The binder covers a patch of short strand segments and adjoining loops on a lamin tail domain-containing protein from Oscillatoriales. This surface offers aromatic rings and other nonpolar side chains, exposed backbone available for hydrogen bonding, and several charged groups.

Target sequence: MLVILGVYSWLSTSPASAQVAIAEINYKGKVKGSESDEYIEIVNNGSTPADLSGWRIEAGNVDQVFYFPARTILNPGDRIRVYTNEIHPEWGGFSFASNQPIWNNKGDEGLLYDAAGNLVASQRYSS

Starting minibinder, 70 residues: MTKEERDELKAAILRFPAKEFALGIFGGRVTEEEVRKLLDAMNLEELKKFSLKLQKAHNKMMKEEGRANQ

Backbone model:
Amino acid sequence: MLVILGVYSWLSTSPASAQVAIAEINYKGKVKGSESDEYIEIVNNGSTPADLSGWRIEAGNVDQVFYFPARTILNPGDRIRVYTNEIHPEWGGFSFASNQPIWNNKGDEGLLYDAAGNLVASQRYSS
Amino acid sequence: MTKEERDELKAAILRFPAKEFALGIFGGRVTEEEVRKLLDAMNLEELKKFSLKLQKAHNKMMKEEGRANQ
Repeated sequence: MLVILGVYSWLSTSPASAQVAIAEINYKGKVKGSESDEYIEIVNNGSTPADLSGWRIEAGNVDQVFYFPARTILNPGDRIRVYTNEIHPEWGGFSFASNQPIWNNKGDEGLLYDAAGNLVASQRYSS
Repeated sequence: MTKEERDELKAAILRFPAKEFALGIFGGRVTEEEVRKLLDAMNLEELKKFSLKLQKAHNKMMKEEGRANQ
């Protein structure tokens, strides 16, 4: 079969919409104690930009919430990360700004809510 | 540490409206121009610390507003 099969996977269409999802929760930070380098990674799998202004992320085991700043746009195919207590500009520069761990190493749930408070995505893990 | 990373971080910080700077950092009203001048004088480590402080204030403010408006 020709290269055509690979081209078909690129040409598969998504609806003209933003589809913001949780791509990964990296719950095993390398920085001992604070685990400042833990993160949750967000992706727009859709075909239109997503305005994340006022969206929030919650973890299931702590009373800590991250809120996206105003004018936060996530373009189609782009990824961002929200770190526990580090700033990584190449991933958008977002952080919970927490000196305590966010993600439980034995299991947790990441929850992404839009600005109106609707649950847009969730991801549970266990180890 | 590149000038690109510094510029990206300044842009990310400037996404916050001036009132959030006032609530979290300055204790009073500031203009976007005044904030930009302050950021231009910061090195990357200062910008990272400032960004964390601002995000922490933003998270607290939004959480309190969310509870009040629910």

All structures and outcomes described here are computed predictions, and none comes from an experiment.

Two binder helices meet the target at the outset. From helix 1, L9 rests on target I87, F16 on target P69, and R15 on target F94. From helix 3, K48, S51 and L52 gather around target I87, while Q55, H58 and N59 hydrogen bond to the target backbone. Further along, binder M62 lies against target Y67, and binder K63 and R67 form salt bridges with target D63. Each variant is compared with the parent sequence, the best design so far, and its substitutions are carried forward only if it ranks higher.

The variant G66R ranks higher than the starting design. Glycine, near the end of helix 3, has no side chain and makes no lasting contact. Arginine reaches the target, forming a salt bridge with E58 and a hydrogen bond to Y67. It also lies against target R56, and the new interactions apparently outweigh the repulsion between these like charges. Binder H58 gains a hydrogen bond to the backbone of target Y67 as well. G66R enters the parent sequence.

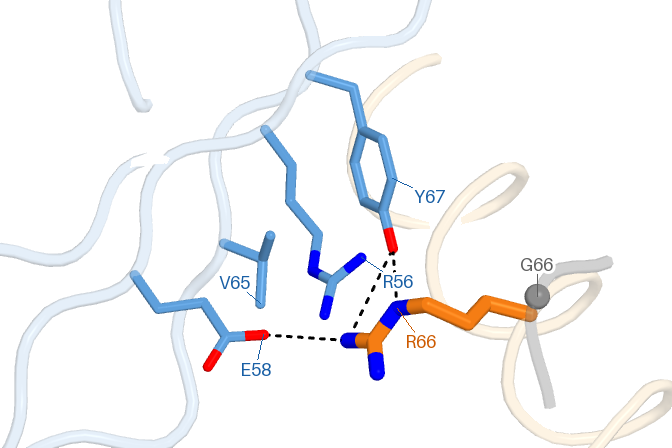
G66R near target R56, E58, V65 and Y67, with the old side chain in gray, the new one in orange and target residues in blue. In every panel, a dashed line is a polar contact in that particular model; the text counts only contacts that most of the models share.

L52M/K56E/R66D ranks lower and is set aside. In helix 3, methionine keeps the leucine's contacts and adds target E86 and S95, while glutamate settles against target A97. Aspartate at binder position 66 still hydrogen bonds to target Y67 but cannot form a salt bridge with target E58. That charge reversal is a plausible cause, although the three substitutions are not tested separately.

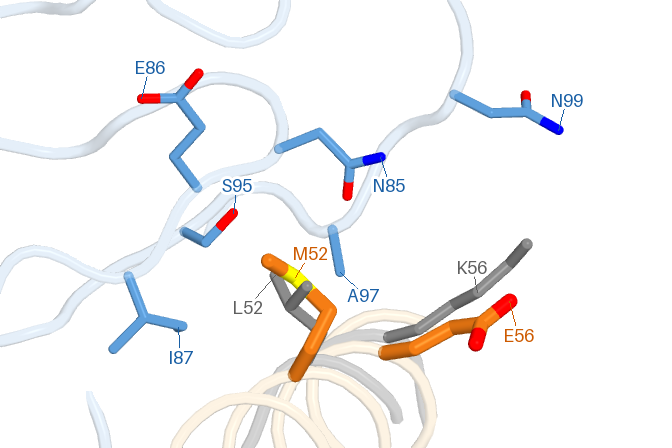
L52M and K56E with target N85, E86, I87, S95, A97 and N99.

With Q55N, the ranking is essentially unchanged. In the current parent sequence, this helix 3 glutamine bonds to the backbone of target G93 and S95 and touches target F94. Asparagine, one methylene shorter, engages only S95. Elsewhere, binder K56 and H58 gain contacts while binder K63 loses its salt bridge, so gains and losses may cancel. Glutamine stays.

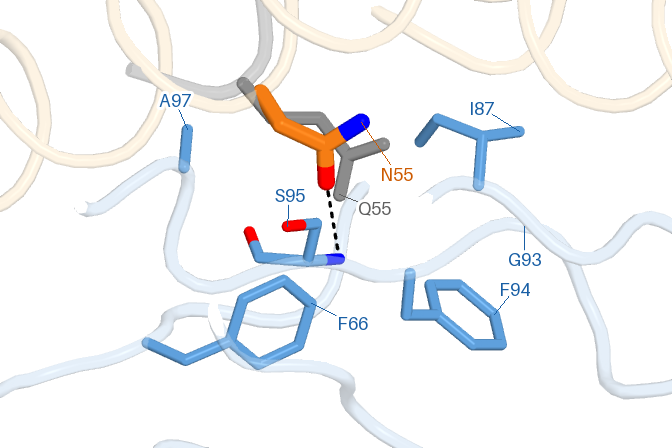
Q55N among target F66, I87, G93, F94, S95 and A97.

E5D, in helix 1, ranks about level with the parent sequence. The glutamate sits near the like charge of target E90, whereas the shorter aspartate only grazes target P89. Any repulsion relieved seems too small to matter, and the substitution is not kept.

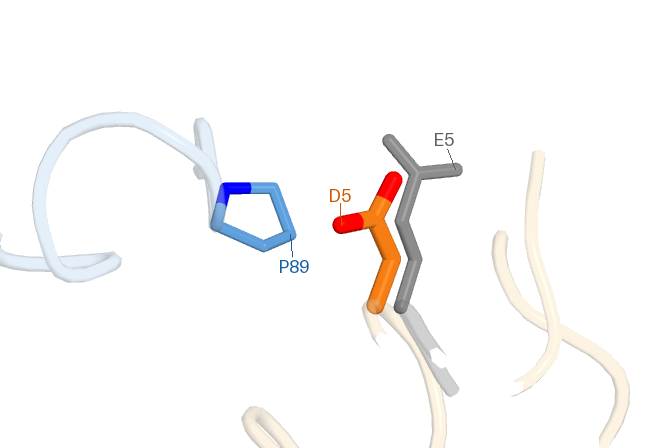
E5D beside target P89.

Combining L52I/H58V/R66K in helix 3 gives a variant that ranks lower. Isoleucine touches the same target residues as leucine: N85, I87 and A97. Valine, however, loses the histidine's packing and backbone hydrogen bond at target Y67. Lysine preserves the salt bridge to target E58 but also gives up a hydrogen bond to Y67. A looser hold on this tyrosine probably contributes, despite new contacts from binder R15 and K56.

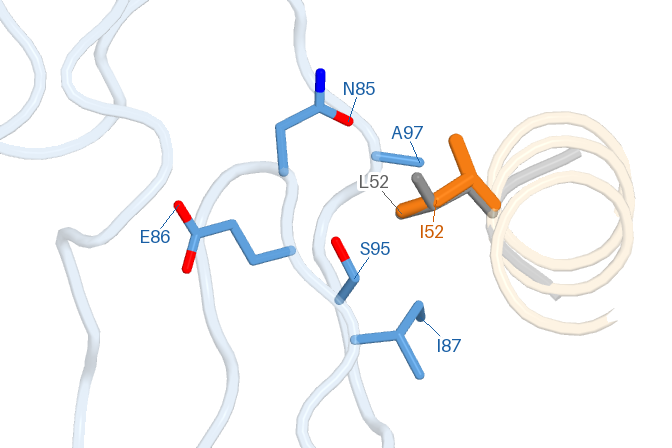
L52I with target N85, E86, I87, S95 and A97.

F16Y/M62F/R66K ranks about the same as the parent sequence, which is retained. The new tyrosine in helix 1 still covers target P69, and the new phenylalanine in helix 3 still meets target Y67. Lysine stays against target R56, here without the bonds to target E58 and Y67, while binder N59 gains a bond to the backbone of target S95. Arginine's particular bonds thus seem dispensable in this combination, which keeps the positive charge.

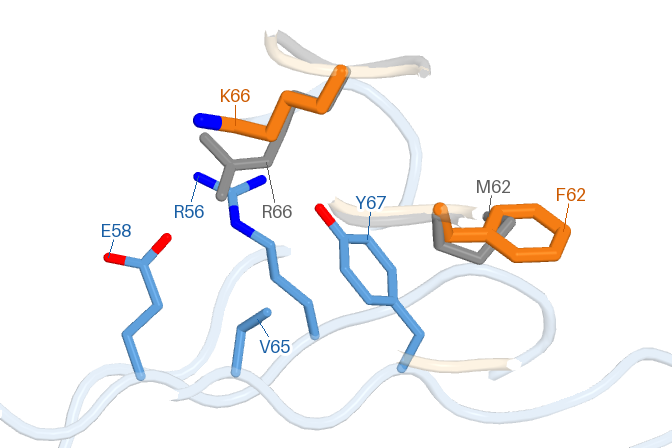
R66K and M62F near target R56, E58, V65 and Y67.

The variant H58A/N59V/R66E ranks far lower. All three positions face target Y67 from helix 3. Alanine loses the histidine's contacts, and valine has no amide to reproduce the asparagine's hydrogen bonds to the backbone of target Y67 and F96. Glutamate forfeits the salt bridge to target E58 and scarcely reaches Y67. The size of the drop likely reflects the loss of several neighboring polar interactions at once.

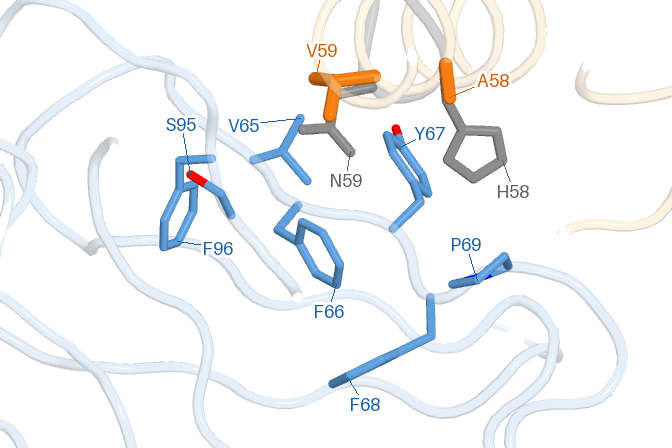
N59V and H58A facing target V65, F66, Y67, F68, P69, S95 and F96.

A12Y/F16Y/L52F ranks lower than the parent sequence. In helix 1, tyrosine 12 reaches target P69 and F94, where alanine only brushed target G92, and tyrosine 16 stays on P69. In helix 3, phenylalanine adds target E86 to the leucine's contacts. Yet binder S51 leaves target I87, and binder H58 loses its bond to the backbone of target Y67. The larger rings may unsettle their neighbors, a reminder that added contact need not mean a better fit.

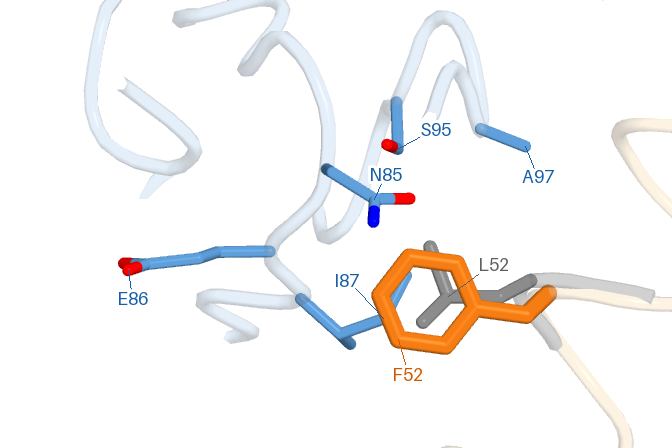
L52F with target N85, E86, I87, S95 and A97.

For F16H/M62I/K63R, the result is a lower rank. Histidine and isoleucine keep the contacts with target P69 and Y67, respectively. Arginine, despite sharing lysine's charge, loses both the salt bridge and the backbone hydrogen bond that link position 63 of helix 3 to target D63. This loss may explain the result, though the more polar ring at binder position 16 could also contribute.

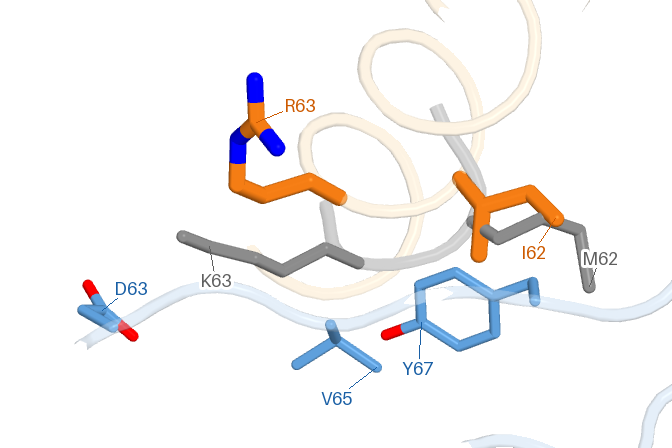
K63R and M62I near target D63, V65 and Y67.

E20L/S51L/H58Y ranks higher and becomes the parent sequence. In helix 3, tyrosine 58 spans target Y67 and P69, though it lacks the histidine's backbone hydrogen bond, and leucine 51 offers target I87 a larger nonpolar surface than serine. Position 20, in helix 1, makes no stable contact before or after.

Nearby contacts rearrange. Binder Q55 shifts from target G93 and F94 toward F66 and Y67, binder N59 adds a bond to the backbone of target V65, and binder L9 leaves target I87. Improved nonpolar packing is a reasonable interpretation, but no single substitution can take the credit.

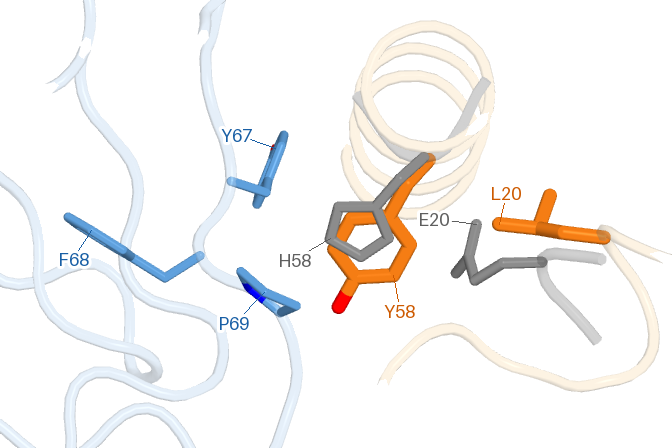
H58Y and E20L, shown with target Y67, F68 and P69.

L23Y leaves the ranking about where it was. Neither leucine nor tyrosine engages the target from this helix 1 position, so the ring presumably has nothing to act on. The parent sequence keeps leucine.

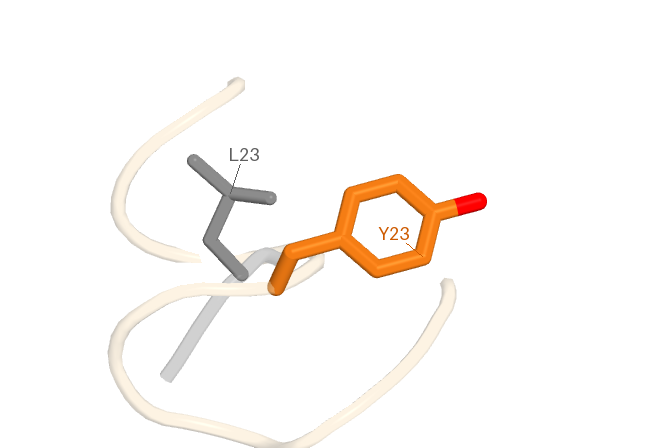
L23Y, with no target residue close enough to draw.

The helix 2 substitution E32D also ranks on a par with the parent sequence and is not adopted. Both acidic side chains lack a persistent target partner in this comparison. Binder R15 picks up a contact with target A70, without evident benefit.

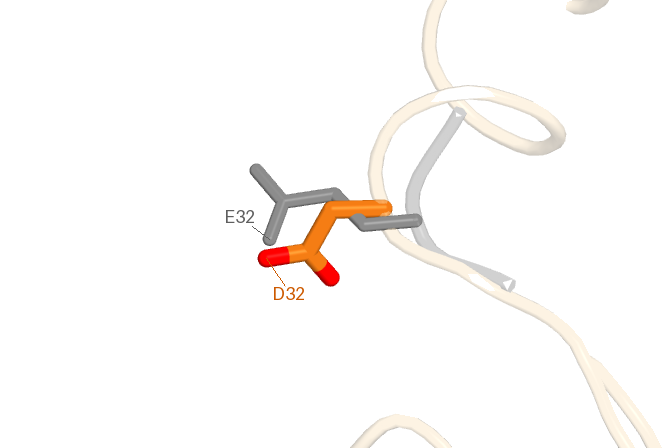
E32D, with no target residue within drawing range.

F16K ranks lower. Lysine still touches target P69, but the backbone hydrogen bond between binder L14 and target R71 disappears, while binder L9 returns to target I87. Aromatic rings stack well against proline, and a flexible, charged chain is probably a poorer cover. This reading fits the earlier variants, in which tyrosine can be tolerated here and the more polar histidine appears only in a lower-ranked combination.

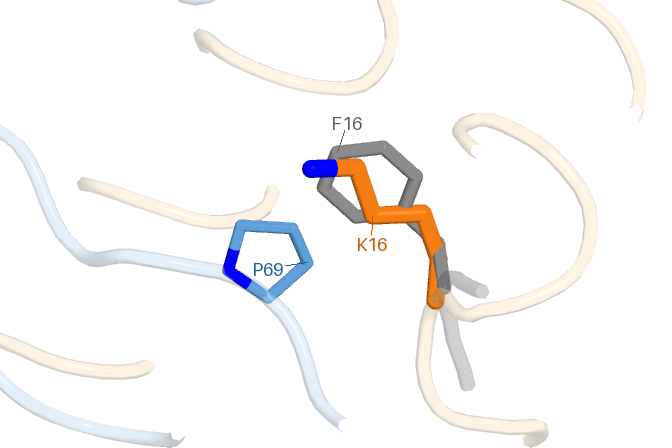
F16K beside target P69.

D40E makes no appreciable difference to the ranking. It lengthens an acidic side chain in helix 2 without changing the charge or establishing a target contact, and the parent sequence stands.

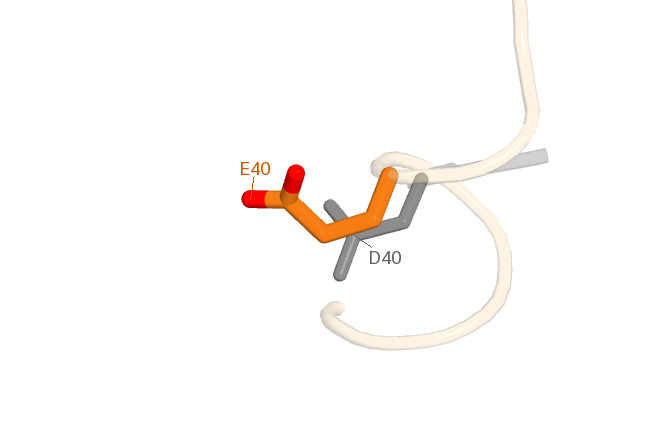
D40E, with no target residue near enough to show.

With K60E, the variant again ranks about the same. Although this position belongs to helix 3, neither side chain holds on to the target, which may be why even a charge reversal is tolerated. Lysine is retained.

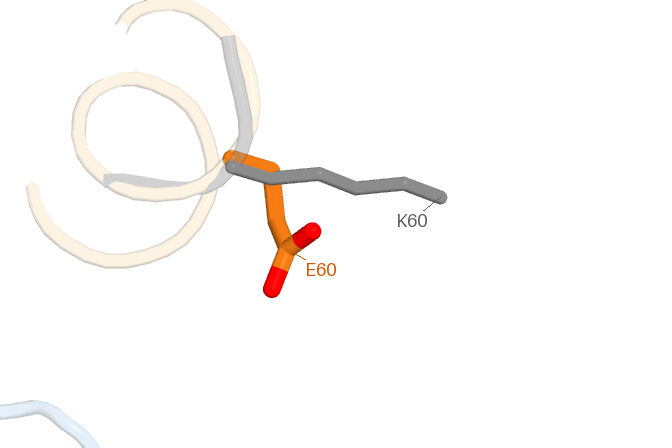
K60E, with no target residue close enough to appear.

L51Y/N59D/R66F, all in helix 3, ranks far lower. Tyrosine keeps the contact with target I87 and adds G93. Aspartate retains a bond to the backbone of target Y67 but loses those to V65 and F96, consistent with a carboxylate that accepts hydrogen bonds but cannot donate them as an amide does. Phenylalanine loses the salt bridge to target E58 and only skims Y67. Both of the steep drops seen so far alter binder positions 59 and 66 together, which implicates the pair without separating their effects.

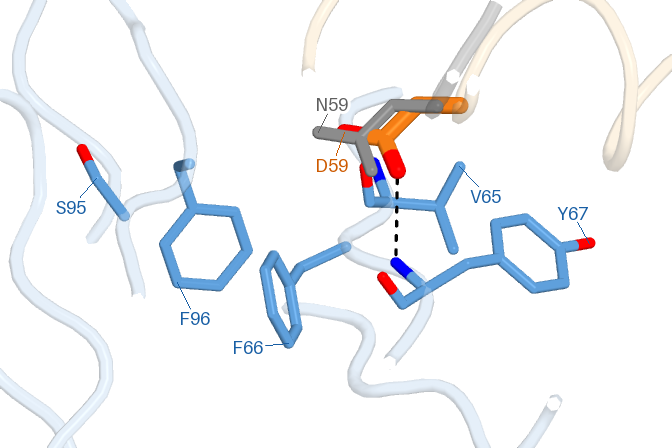
N59D among target V65, F66, Y67, S95 and F96.

The variant L9E ranks higher and is carried forward. Leucine rests on target P89 in the parent sequence, whereas glutamate has no lasting target contact. Helix 1 now sits differently: binder K10 and I13 meet target P89, binder L14 meets target I87, and binder E5 is no longer close to the like charge of target E90. Binder F16 leaves target P69, and binder L14 loses its bond to target R71. The benefit therefore appears indirect, arising from a repositioned helix.

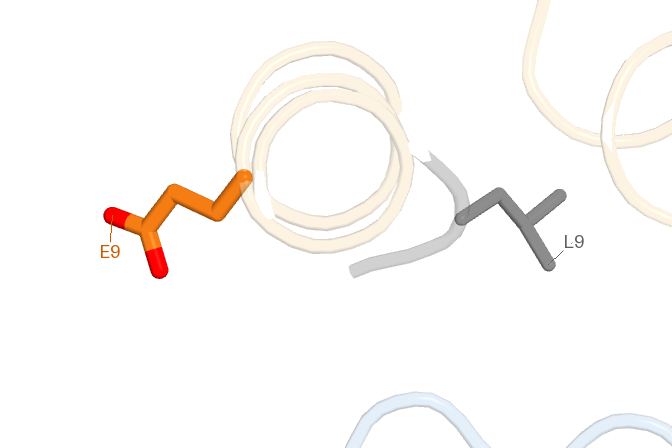
L9E, with the old binder laid onto the new pose and no target residue close enough to draw.

The best design overall is L9E/E20L/S51L/H58Y/G66R. It ranks far higher than the starting design, and its interface is predicted with confidence.

Final sequence: MTKEERDEEKAAILRFPAKLFALGIFGGRVTEEEVRKLLDAMNLEELKKFLLKLQKAYNKMMKEERRANQ

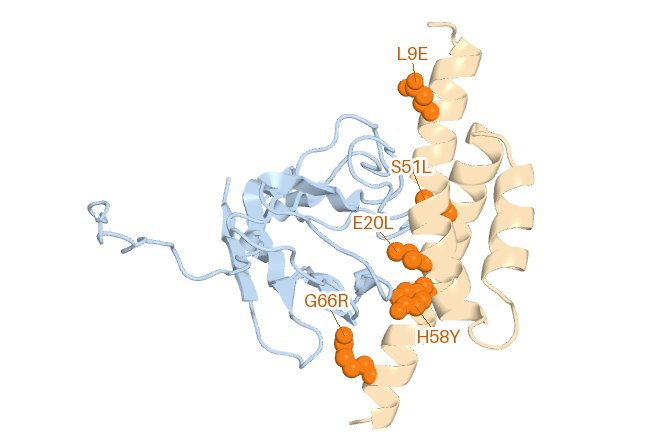
The final complex, with the target in pale blue, the binder in pale orange and side chains that differ from the start as orange spheres.

The predictions favor a binder whose helix 3 combines nonpolar packing with hydrogen bonds to exposed target backbone. Leucines at binder positions 51 and 52 join K48 around target I87, while binder Y58 and M62 cover target Y67, with Y58 extending to target P69. Between these groups, amides suit binder positions 55 and 59, bonding in the final model to the backbone of target G93, S95 and Y67. Positive charge is favored at the end of the helix, where binder K63 and R67 pair with target D63 and binder R66 with target E58.

In helix 1, the predictions prefer glutamate to leucine at position 9, with binder K10, I13 and L14 against target P89. The final model also places binder L20 on target P69 and R71, and binder F21 on target F66, P69 and F94, while E32 from helix 2 forms a salt bridge with target R71. Positions that make no contact in one pose can thus join the interface in another.

The predictions disfavor lysine at binder position 16, at least while it faces target P69. On the less direct evidence of combined substitutions, they also discourage small aliphatic side chains at 58, replacement of L52 or K63, and above all the joint loss of the amide at 59 and the positive charge at 66.